# Fitting a minibinder to a plasmid stabilization protein

An arginine stands out on this target, a plasmid stabilization protein from Alphaproteobacteria. It borders a largely nonpolar patch formed by two helices and a strand, offering both a hydrocarbon stem to lean on and a charged tip for hydrogen bonds.

Target sequence: MIVAFSPRSARDLEALADYIARDNPQRALSFIAELRDACMGLAEFPDRFPLSRVGREGTRQRIFGQYAIIYRVEGQTVRILQVIHAARLA

The binder has 71 residues and meets the site with its second and third helices.

Starting sequence: MTKEELEKEFDKKLEEFKEFEEKFDNPSFGFLLAIGLKILFKVLNNESNSPEKKLEALEEFEKLIEKFKKQ

Co-folded model of the target and the binder:
């Protein structure tokens, strides 16, 4: 399976990384690396994480640190739709 | 680390990024590396950052590149 980022999720990630980098550039860089690993991991068993109330029916969420990766399986593509602060799921 | 040495290291990382981006056929992941490069550039160009902070950012960016090379 292929993992792809939507335009919205790419903007989310850039904004998050920029925000973190204001105070801690090294953490912003490590955040990017950790996020890449978490997203790559969705190519294996993408249905193992719960359905999300965010977005359309069939959208799933994976908690990653303080964030939630919102994604959907579309054929052979796992599409990353949003990356939001996990508190927004409460 | 001198300013000249930092500039040489930045040029090396930029060249590595160009080579990797050219070989990497998944543009969605390439944007993550571009974000990292932008952050590194800002750190290196901020004169209030210590040489130690600049070196730490270079080391973190090197780790990031290595993760993308292992795909």
């Amino acid at each position: 399976m292929i993992v792809a980022f939507s335009p919205r999720s790419a903007r989310d990630l850039e904004a998050l990384a920029d925000y973190i980098a204001r105070d801690n550039p090294q953490r912003a860089l490590s955040f990017i690396a950790e996020l890449r690993d978490a997203c790559m991991g969705l190519a294996e068993f993408p249905d193992r994480f719960p359905l999300s109330r965010v977005g359309r029916e069939g959208t799933r969420q994976r908690i990653f640190g303080q964030y939630a990766i919102i994604y959907r399986v579309e054929g052979q593509t796992v599409r990353i739709l949003q990356v939001i602060h996990a508190a927004r799921l409460a | 680390m001198t300013k000249e040495e930092l500039e040489k290291e930045f040029d090396k990382k930029l060249e590595e990024f160009k080579e990797f981006e050219e070989k990497f056929d998944n543009p969605s992941f390439g944007f993550l590396l571009a974000i990292g490069l932008k952050i590194l550039f800002k750190v290196l160009n901020n004169e209030s950052n210590s040489p130690e902070k600049k070196l730490e950012a270079l080391e973190e960016f090197e780790k990031l590149i290595e993760k993308f090379k292992k795909q």

All structures and changes in binding here come from computation, not experiment. Each mutant is built on the best binder so far, called the reference, and its mutations are carried forward only if it becomes the new reference. Residues belong to the binder unless marked as the target's.

## Ile39→Val/Glu56→Lys/Phe61→Ala

Ile39, in helix 2, lies against target Ala17, Ala21, Pro25 and Leu29. In helix 3, Glu56 hydrogen-bonds to target Gln26 and Phe61 touches target Leu29. Predicted binding is sharply reduced. No reliable bound structure emerges, so the cause cannot be traced to any one mutation.

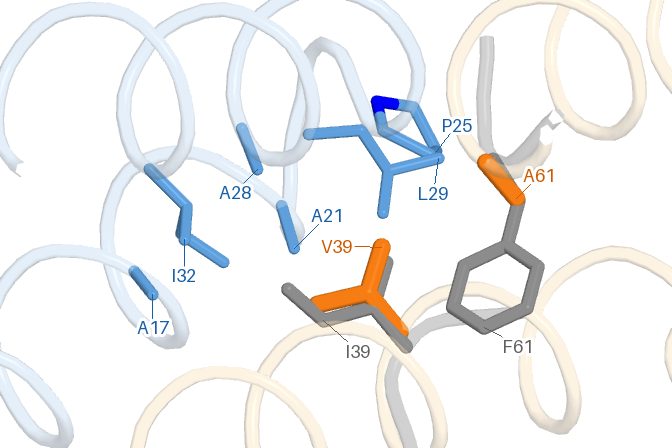
Ile39→Val/Phe61→Ala, with old side chains gray, new ones orange, and target residues including Pro25 and Leu29 blue. Here and below, any dashes link polar atoms that lie close in one sampled model; only those that persist from model to model count as bonds in the text.

## Asn26→Lys/Lys67→Tyr

Asn26, in a loop, has no lasting target contact. Lys67, in helix 3, touches target Ala33, makes a backbone hydrogen bond with target Arg36 and forms a salt bridge with target Asp37. Computed binding goes down. Lys26 stays uninvolved and Tyr67 contacts only the arginine, so the missing salt bridge is a likely cause.

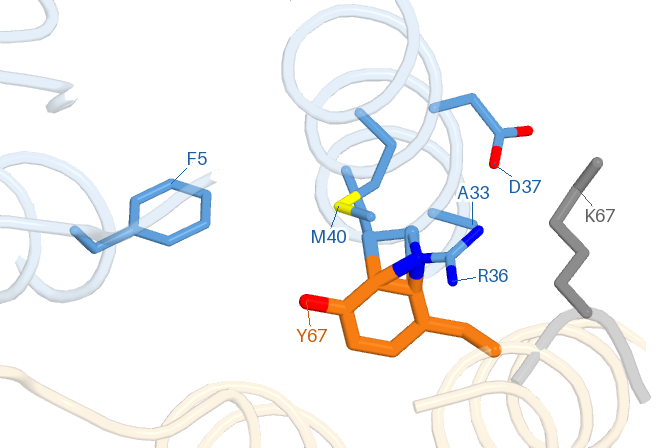
Lys67→Tyr beside target Ala33, Arg36 and Asp37.

## Phe29→Gln/Phe68→Gln/Gln71→Leu

All three original residues touch target Arg36, and Phe29, early in helix 2, also covers target Val3, Phe5 and Met40. The predicted loss is large. The binder cannot be placed with confidence, perhaps because two rings around the arginine disappear together.

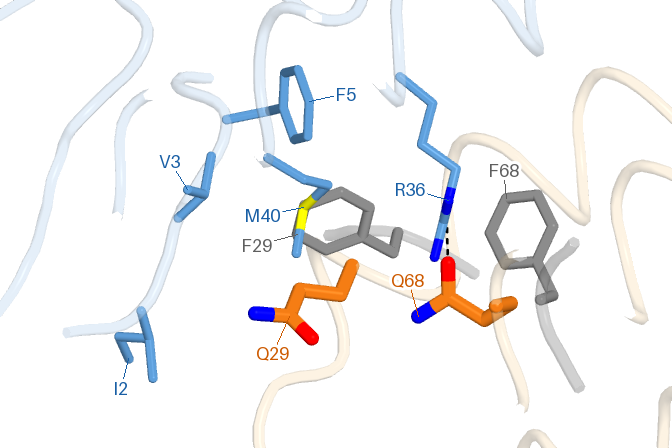
Phe29→Gln/Phe68→Gln near target Phe5, Arg36 and Met40.

## Leu32→His/Lys67→Pro

Leu32, in helix 2, rests on target Ile32 and Arg36, while Lys67 pairs with target Asp37. This mutant comes out far behind in the prediction, with no dependable complex. Histidine brings polarity to a nonpolar contact and proline disrupts helices, so either could be responsible.

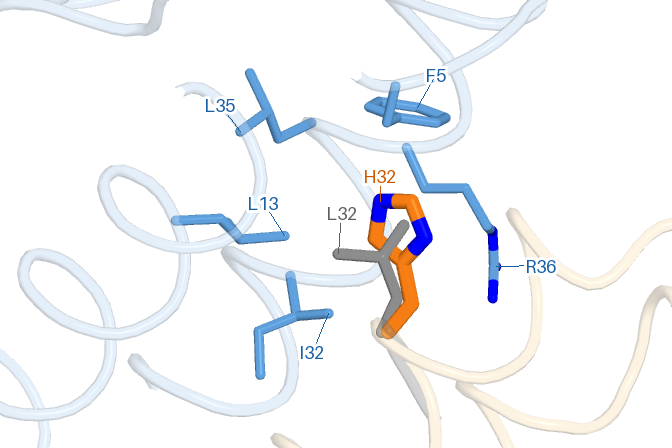
Leu32→His among target Leu13, Ile32 and Arg36.

## Phe29→Ala/Lys53→Ile/Glu56→Lys

Phe29 spans the target's strand and second helix, while Lys53 and Glu56 meet target Pro25 and Gln26 respectively. Predicted binding is essentially unchanged. Ala29 retains only target Phe5, Ile53 disengages, and Lys56 touches target Gln26 without the hydrogen bond. New contacts from Asn26 to target Met40 and from Leu32 to target Leu13 may compensate.

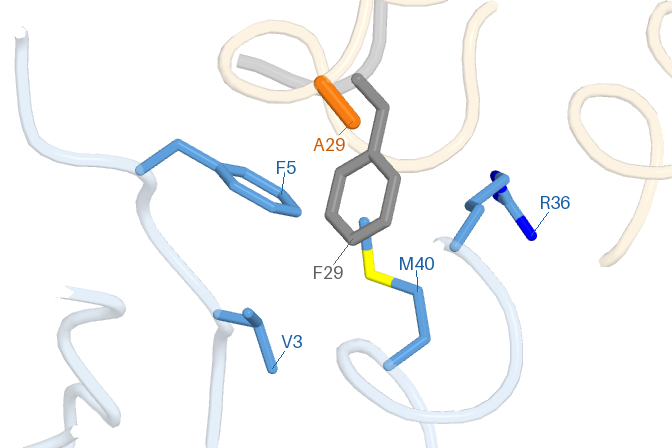
Phe29→Ala opposite target Val3, Phe5, Arg36 and Met40.

## Phe29→Tyr/Val43→Pro/Glu60→Leu

Phe29 covers the strand end of the site. At the other end, Val43 touches target Pro25, and Glu60 lies along target Gln26 and Leu29. Computed binding drops steeply, leaving no trustworthy contacts to inspect. Proline in helix 2 is a plausible culprit, though it is not tested alone.

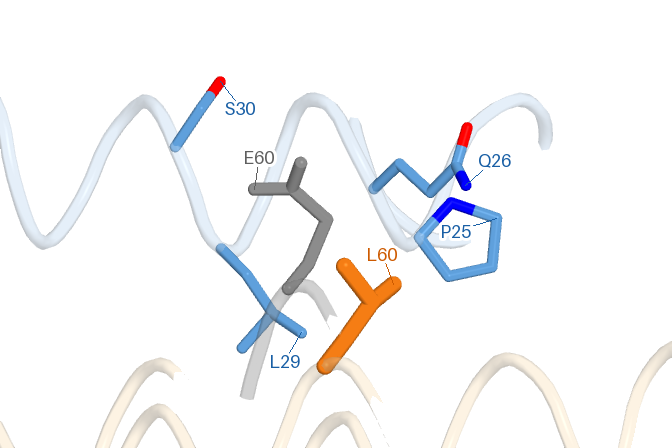
Glu60→Leu beside target Gln26, Leu29 and Ser30.

## Val43→Ala/Glu56→Ala

Val43 sits on target Pro25, and Glu56 hydrogen-bonds to neighbouring target Gln26. Predicted binding is improved, and this mutant becomes the reference. Both alanines still touch those partners, Ile39 reaches target Ala28, and Lys53 gains a hydrogen bond to the backbone of target Asp23. Smaller side chains may let this end settle closer.

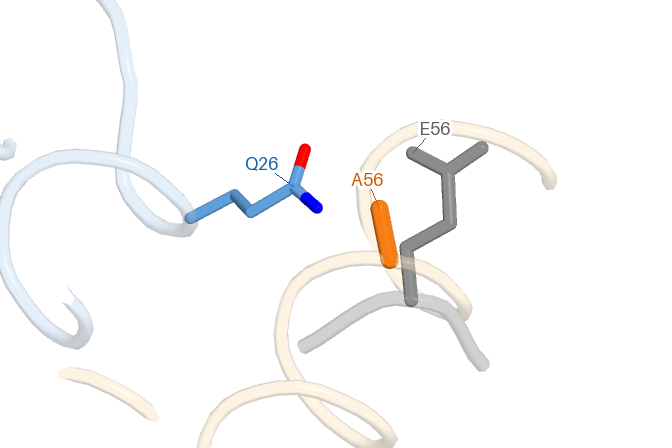
Glu56→Ala next to target Gln26.

## Lys23→Ser/Ser28→Ala

Lys23, in helix 1, makes no persistent target contact, while Ser28, in helix 2, hydrogen-bonds to the backbone of target Val3. The pair is predicted to be harmless, without a clear gain. Ser23 stays uninvolved and Ala28 only grazes target Val3 and Phe5, suggesting that the hydrogen bond is worth little.

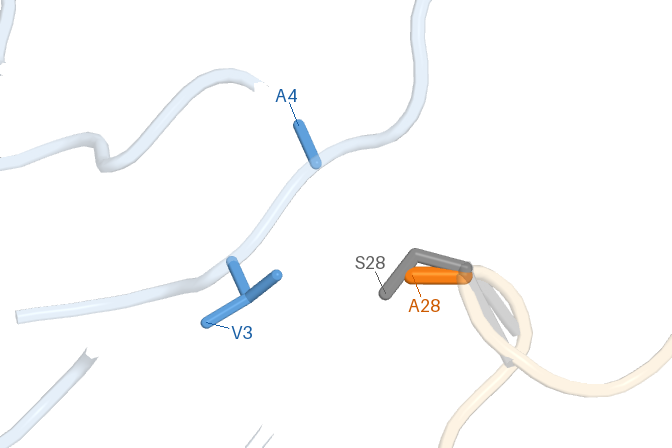
Ser28→Ala alongside target Val3 and Ala4.

## Lys53→Asp/Phe68→Tyr

Lys53 engages target Pro25 and the backbone of target Asp23, while Phe68 leans on target Arg36. A large predicted loss follows. Tyr68 keeps its partner, but Asp53 holds neither. Aspartate cannot donate lysine's hydrogen bond and may be repelled by target Asp23, making it the likelier cause.

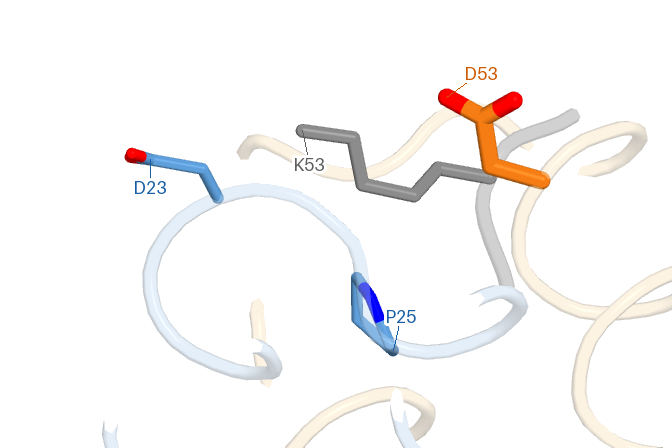
Lys53→Asp near target Asp23 and Pro25.

## Lys53→Arg/Ala57→Val

Lys53 contacts target Asp23 and Pro25, and Ala57, a turn along helix 3, just brushes target Pro25, Gln26 and Leu29. Computed binding stays about level. Arg53 preserves the hydrogen bond, and Val57 takes over target Pro25 and Gln26 from positions 53 and 56, apparently an even trade.

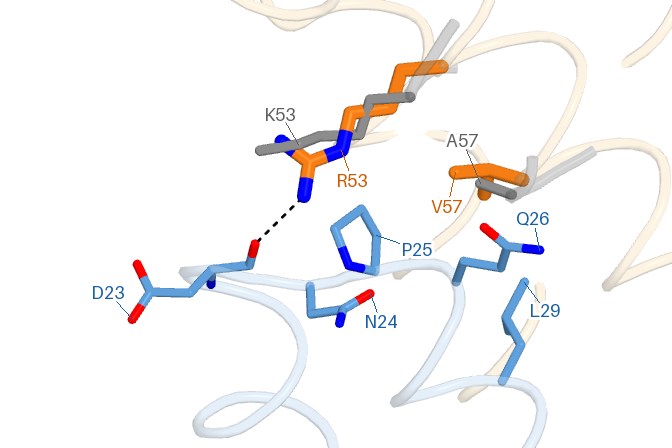
Lys53→Arg/Ala57→Val around target Asp23, Pro25 and Gln26.

## Leu32→Glu/Phe61→Val

Leu32 contacts target Ile32 and Arg36, and Phe61 contacts target Leu29. The mutations are predicted to be very harmful, and the binder's placement becomes uncertain. Burying a carboxylate at position 32 probably costs more than the nearby arginine can repay, although Val61 may contribute.

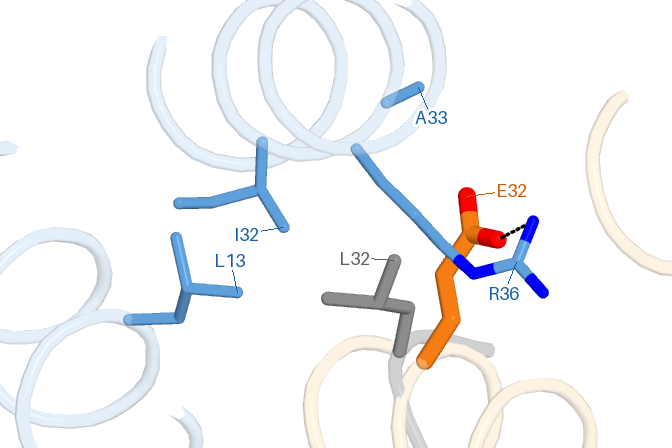
Leu32→Glu facing target Leu13, Ile32 and Arg36.

## Ile39→Val/Leu64→Thr

Ile39 nestles among target Ala17, Ala21, Pro25, Ala28 and Leu29, while Leu64, in helix 3, covers target Ile32 and Ala33. Predicted binding is reduced. Val39 covers less of its patch, Thr64 hardly reaches the target, and Lys67 loses target Ala33 and Arg36. A new salt bridge from Lys42 to target Asp18 seemingly cannot offset the looser packing.

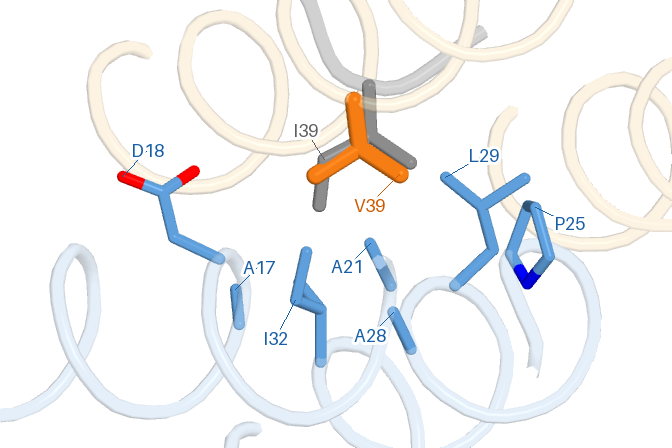
Ile39→Val among target Ala17, Ala21, Pro25 and Leu29.

## Glu21→Leu/Phe29→Gln/Ile39→Val

Glu21, in helix 1, has no stable target contact. Phe29 touches target Val3, Phe5, Arg36, Cys39 and Met40, and Ile39 fills the alanine-rich patch. The mutant comes out ahead in the prediction and is the new reference.

Gln29 hydrogen-bonds to target Arg36 while still touching target Met40. Val39 keeps target Ala21, Pro25 and Leu29, and Ile35 gains target Leu13, although Ser28 and Lys67 lose their backbone hydrogen bonds with the target. A polar partner for the arginine may explain the result. However, Gln29 and Val39 each appear in earlier losing mutants, so the accompanying mutations seem to matter.

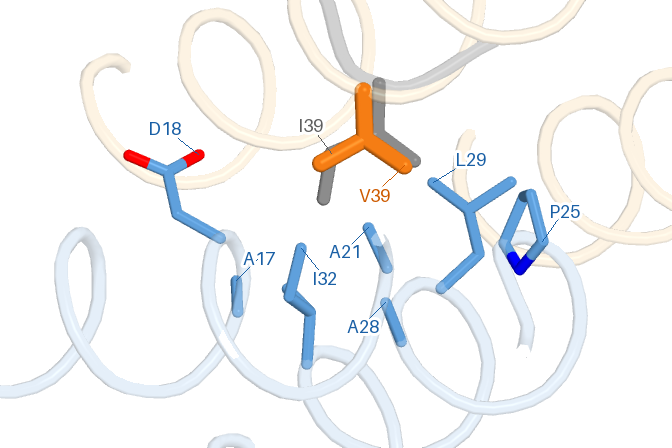
Ile39→Val opposite target Ala21, Pro25, Ala28 and Leu29.

## Ser28→Ala/Phe61→Ala

Ser28 now only skims target Val3 and Phe5, and Phe61 rests on target Leu29. Computed binding goes up, and both alanines join the reference.

Binder Ala28 fits against target Phe5 and Met40, and Ala61 still reaches target Leu29. Lys42 gains a salt bridge to target Asp18, while Lys38 loses one to target Glu14 and Leu32 leaves target Ile32. Ser28→Ala was earlier part of a neutral pair, so the benefit may come from its changed surroundings or from less bulk at position 61.

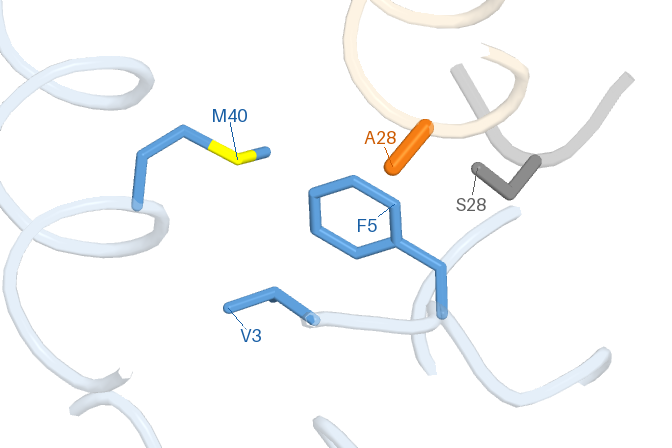
Ser28→Ala beside target Val3, Phe5 and Met40.

## Ala28→Asp/Leu64→Ile

Binder Ala28 touches target Phe5 and Met40, and Leu64 touches target Ile32 and Ala33. The result is a predicted loss. Asp28 makes only glancing contact with the strand, and Ile64 shifts to target Leu29, which Ala61 leaves. Both a charge against nonpolar surface and a side chain branched near the backbone, as in Thr64, may fit poorly.

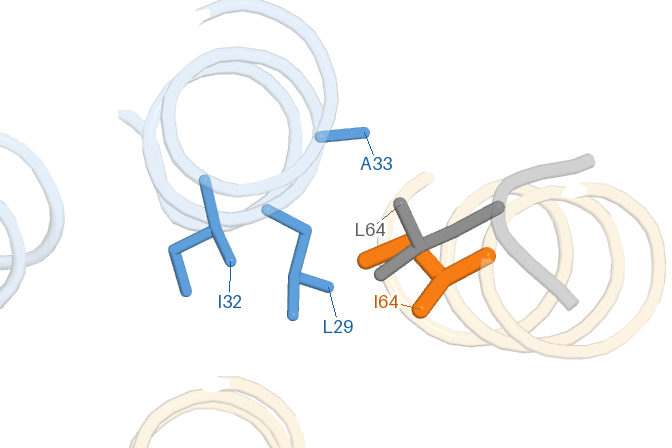
Leu64→Ile near target Leu29, Ile32 and Ala33.

## Phe31→Tyr/Leu64→Lys

Phe31, in helix 2, sits among target Phe5, Ala10, Leu13 and Glu14, while Leu64 covers target Ile32 and Ala33. Predicted binding is greatly reduced, and no convincing complex forms. Each mutation puts a polar group into a mostly nonpolar contact, where shedding water is probably costly.

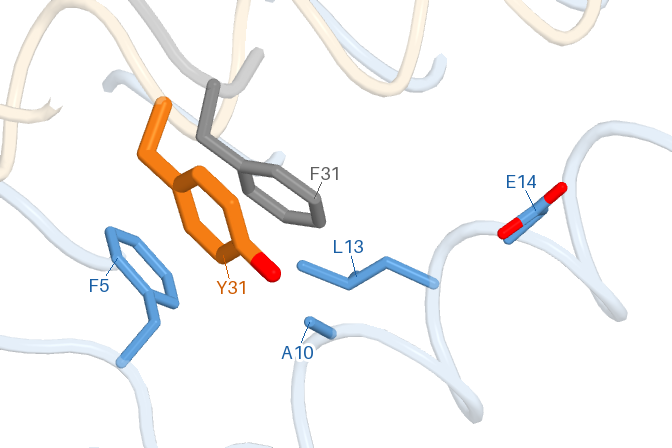
Phe31→Tyr with target Phe5, Ala10, Leu13 and Glu14.

## Pro27→Lys/Ala34→Ser/Ile35→Leu

Of these helix 2 residues, only Ile35 steadily touches the target, at its Leu13, Glu14 and Ile32. The mutant falls behind in the prediction. Leu35 adds target Ala17 and Lys38 regains its salt bridge, but Val39, Ala61 and Gln71 lose target Ala21, Leu29 and Arg36 respectively. Leucine's shape may shift the binder, or the other two mutations may unsettle its helix.

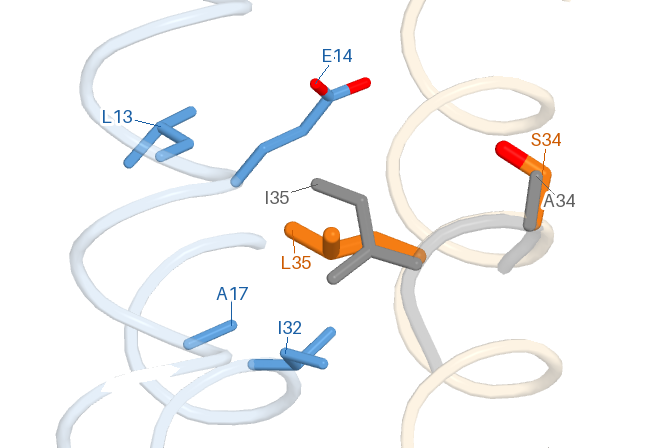
Ala34→Ser/Ile35→Leu near target Leu13, Glu14, Ala17 and Ile32.

## The resulting design

The best design overall carries Glu21→Leu/Ser28→Ala/Phe29→Gln/Ile39→Val/Val43→Ala/Glu56→Ala/Phe61→Ala. Its predicted binding is far better than the starting binder's, and its interface is modelled with confidence.

Final sequence: MTKEELEKEFDKKLEEFKEFLEKFDNPAQGFLLAIGLKVLFKALNNESNSPEKKLAALEEAEKLIEKFKKQ

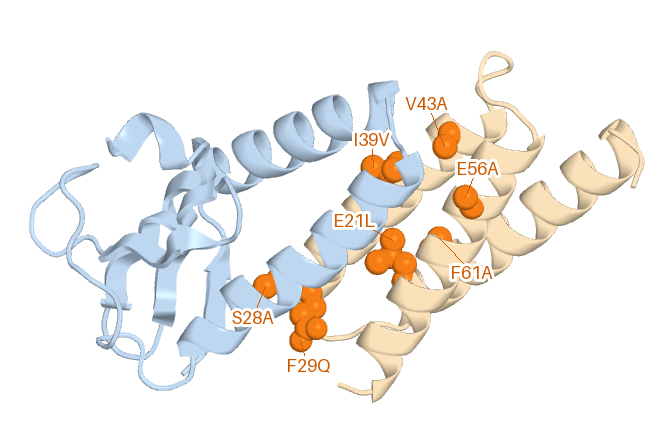
The whole final complex, with the target pale blue, the binder pale orange and side chains that differ from the start as orange spheres.

## What this target wants from a binder

The predictions favor a nonpolar centre: Phe31, Leu32 and Ile35 over target Phe5, Leu13 and Ile32, valine or isoleucine at position 39 on the alanine-rich patch, and Leu64 on target Ile32 and Ala33. Around it they favor small side chains, with alanine at binder positions 28, 43, 56 and 61.

At the rim, the favored design surrounds target Arg36 with a hydrogen-bonding Gln29 and packing from Leu32, Phe68 and Gln71. Positive side chains meet the target's aspartates: Lys42 pairs with target Asp18, Lys67 pairs with target Asp37, and lysine or arginine at position 53 reaches the backbone of target Asp23.

Because the mutations come in groups, individual preferences remain inferences. With that caution, the predictions argue against added polarity at binder positions 31, 32 and 64, aspartate at 28 or 53, branching near the backbone at 64, losing the salt bridge at 67, and new prolines within the contacting helices.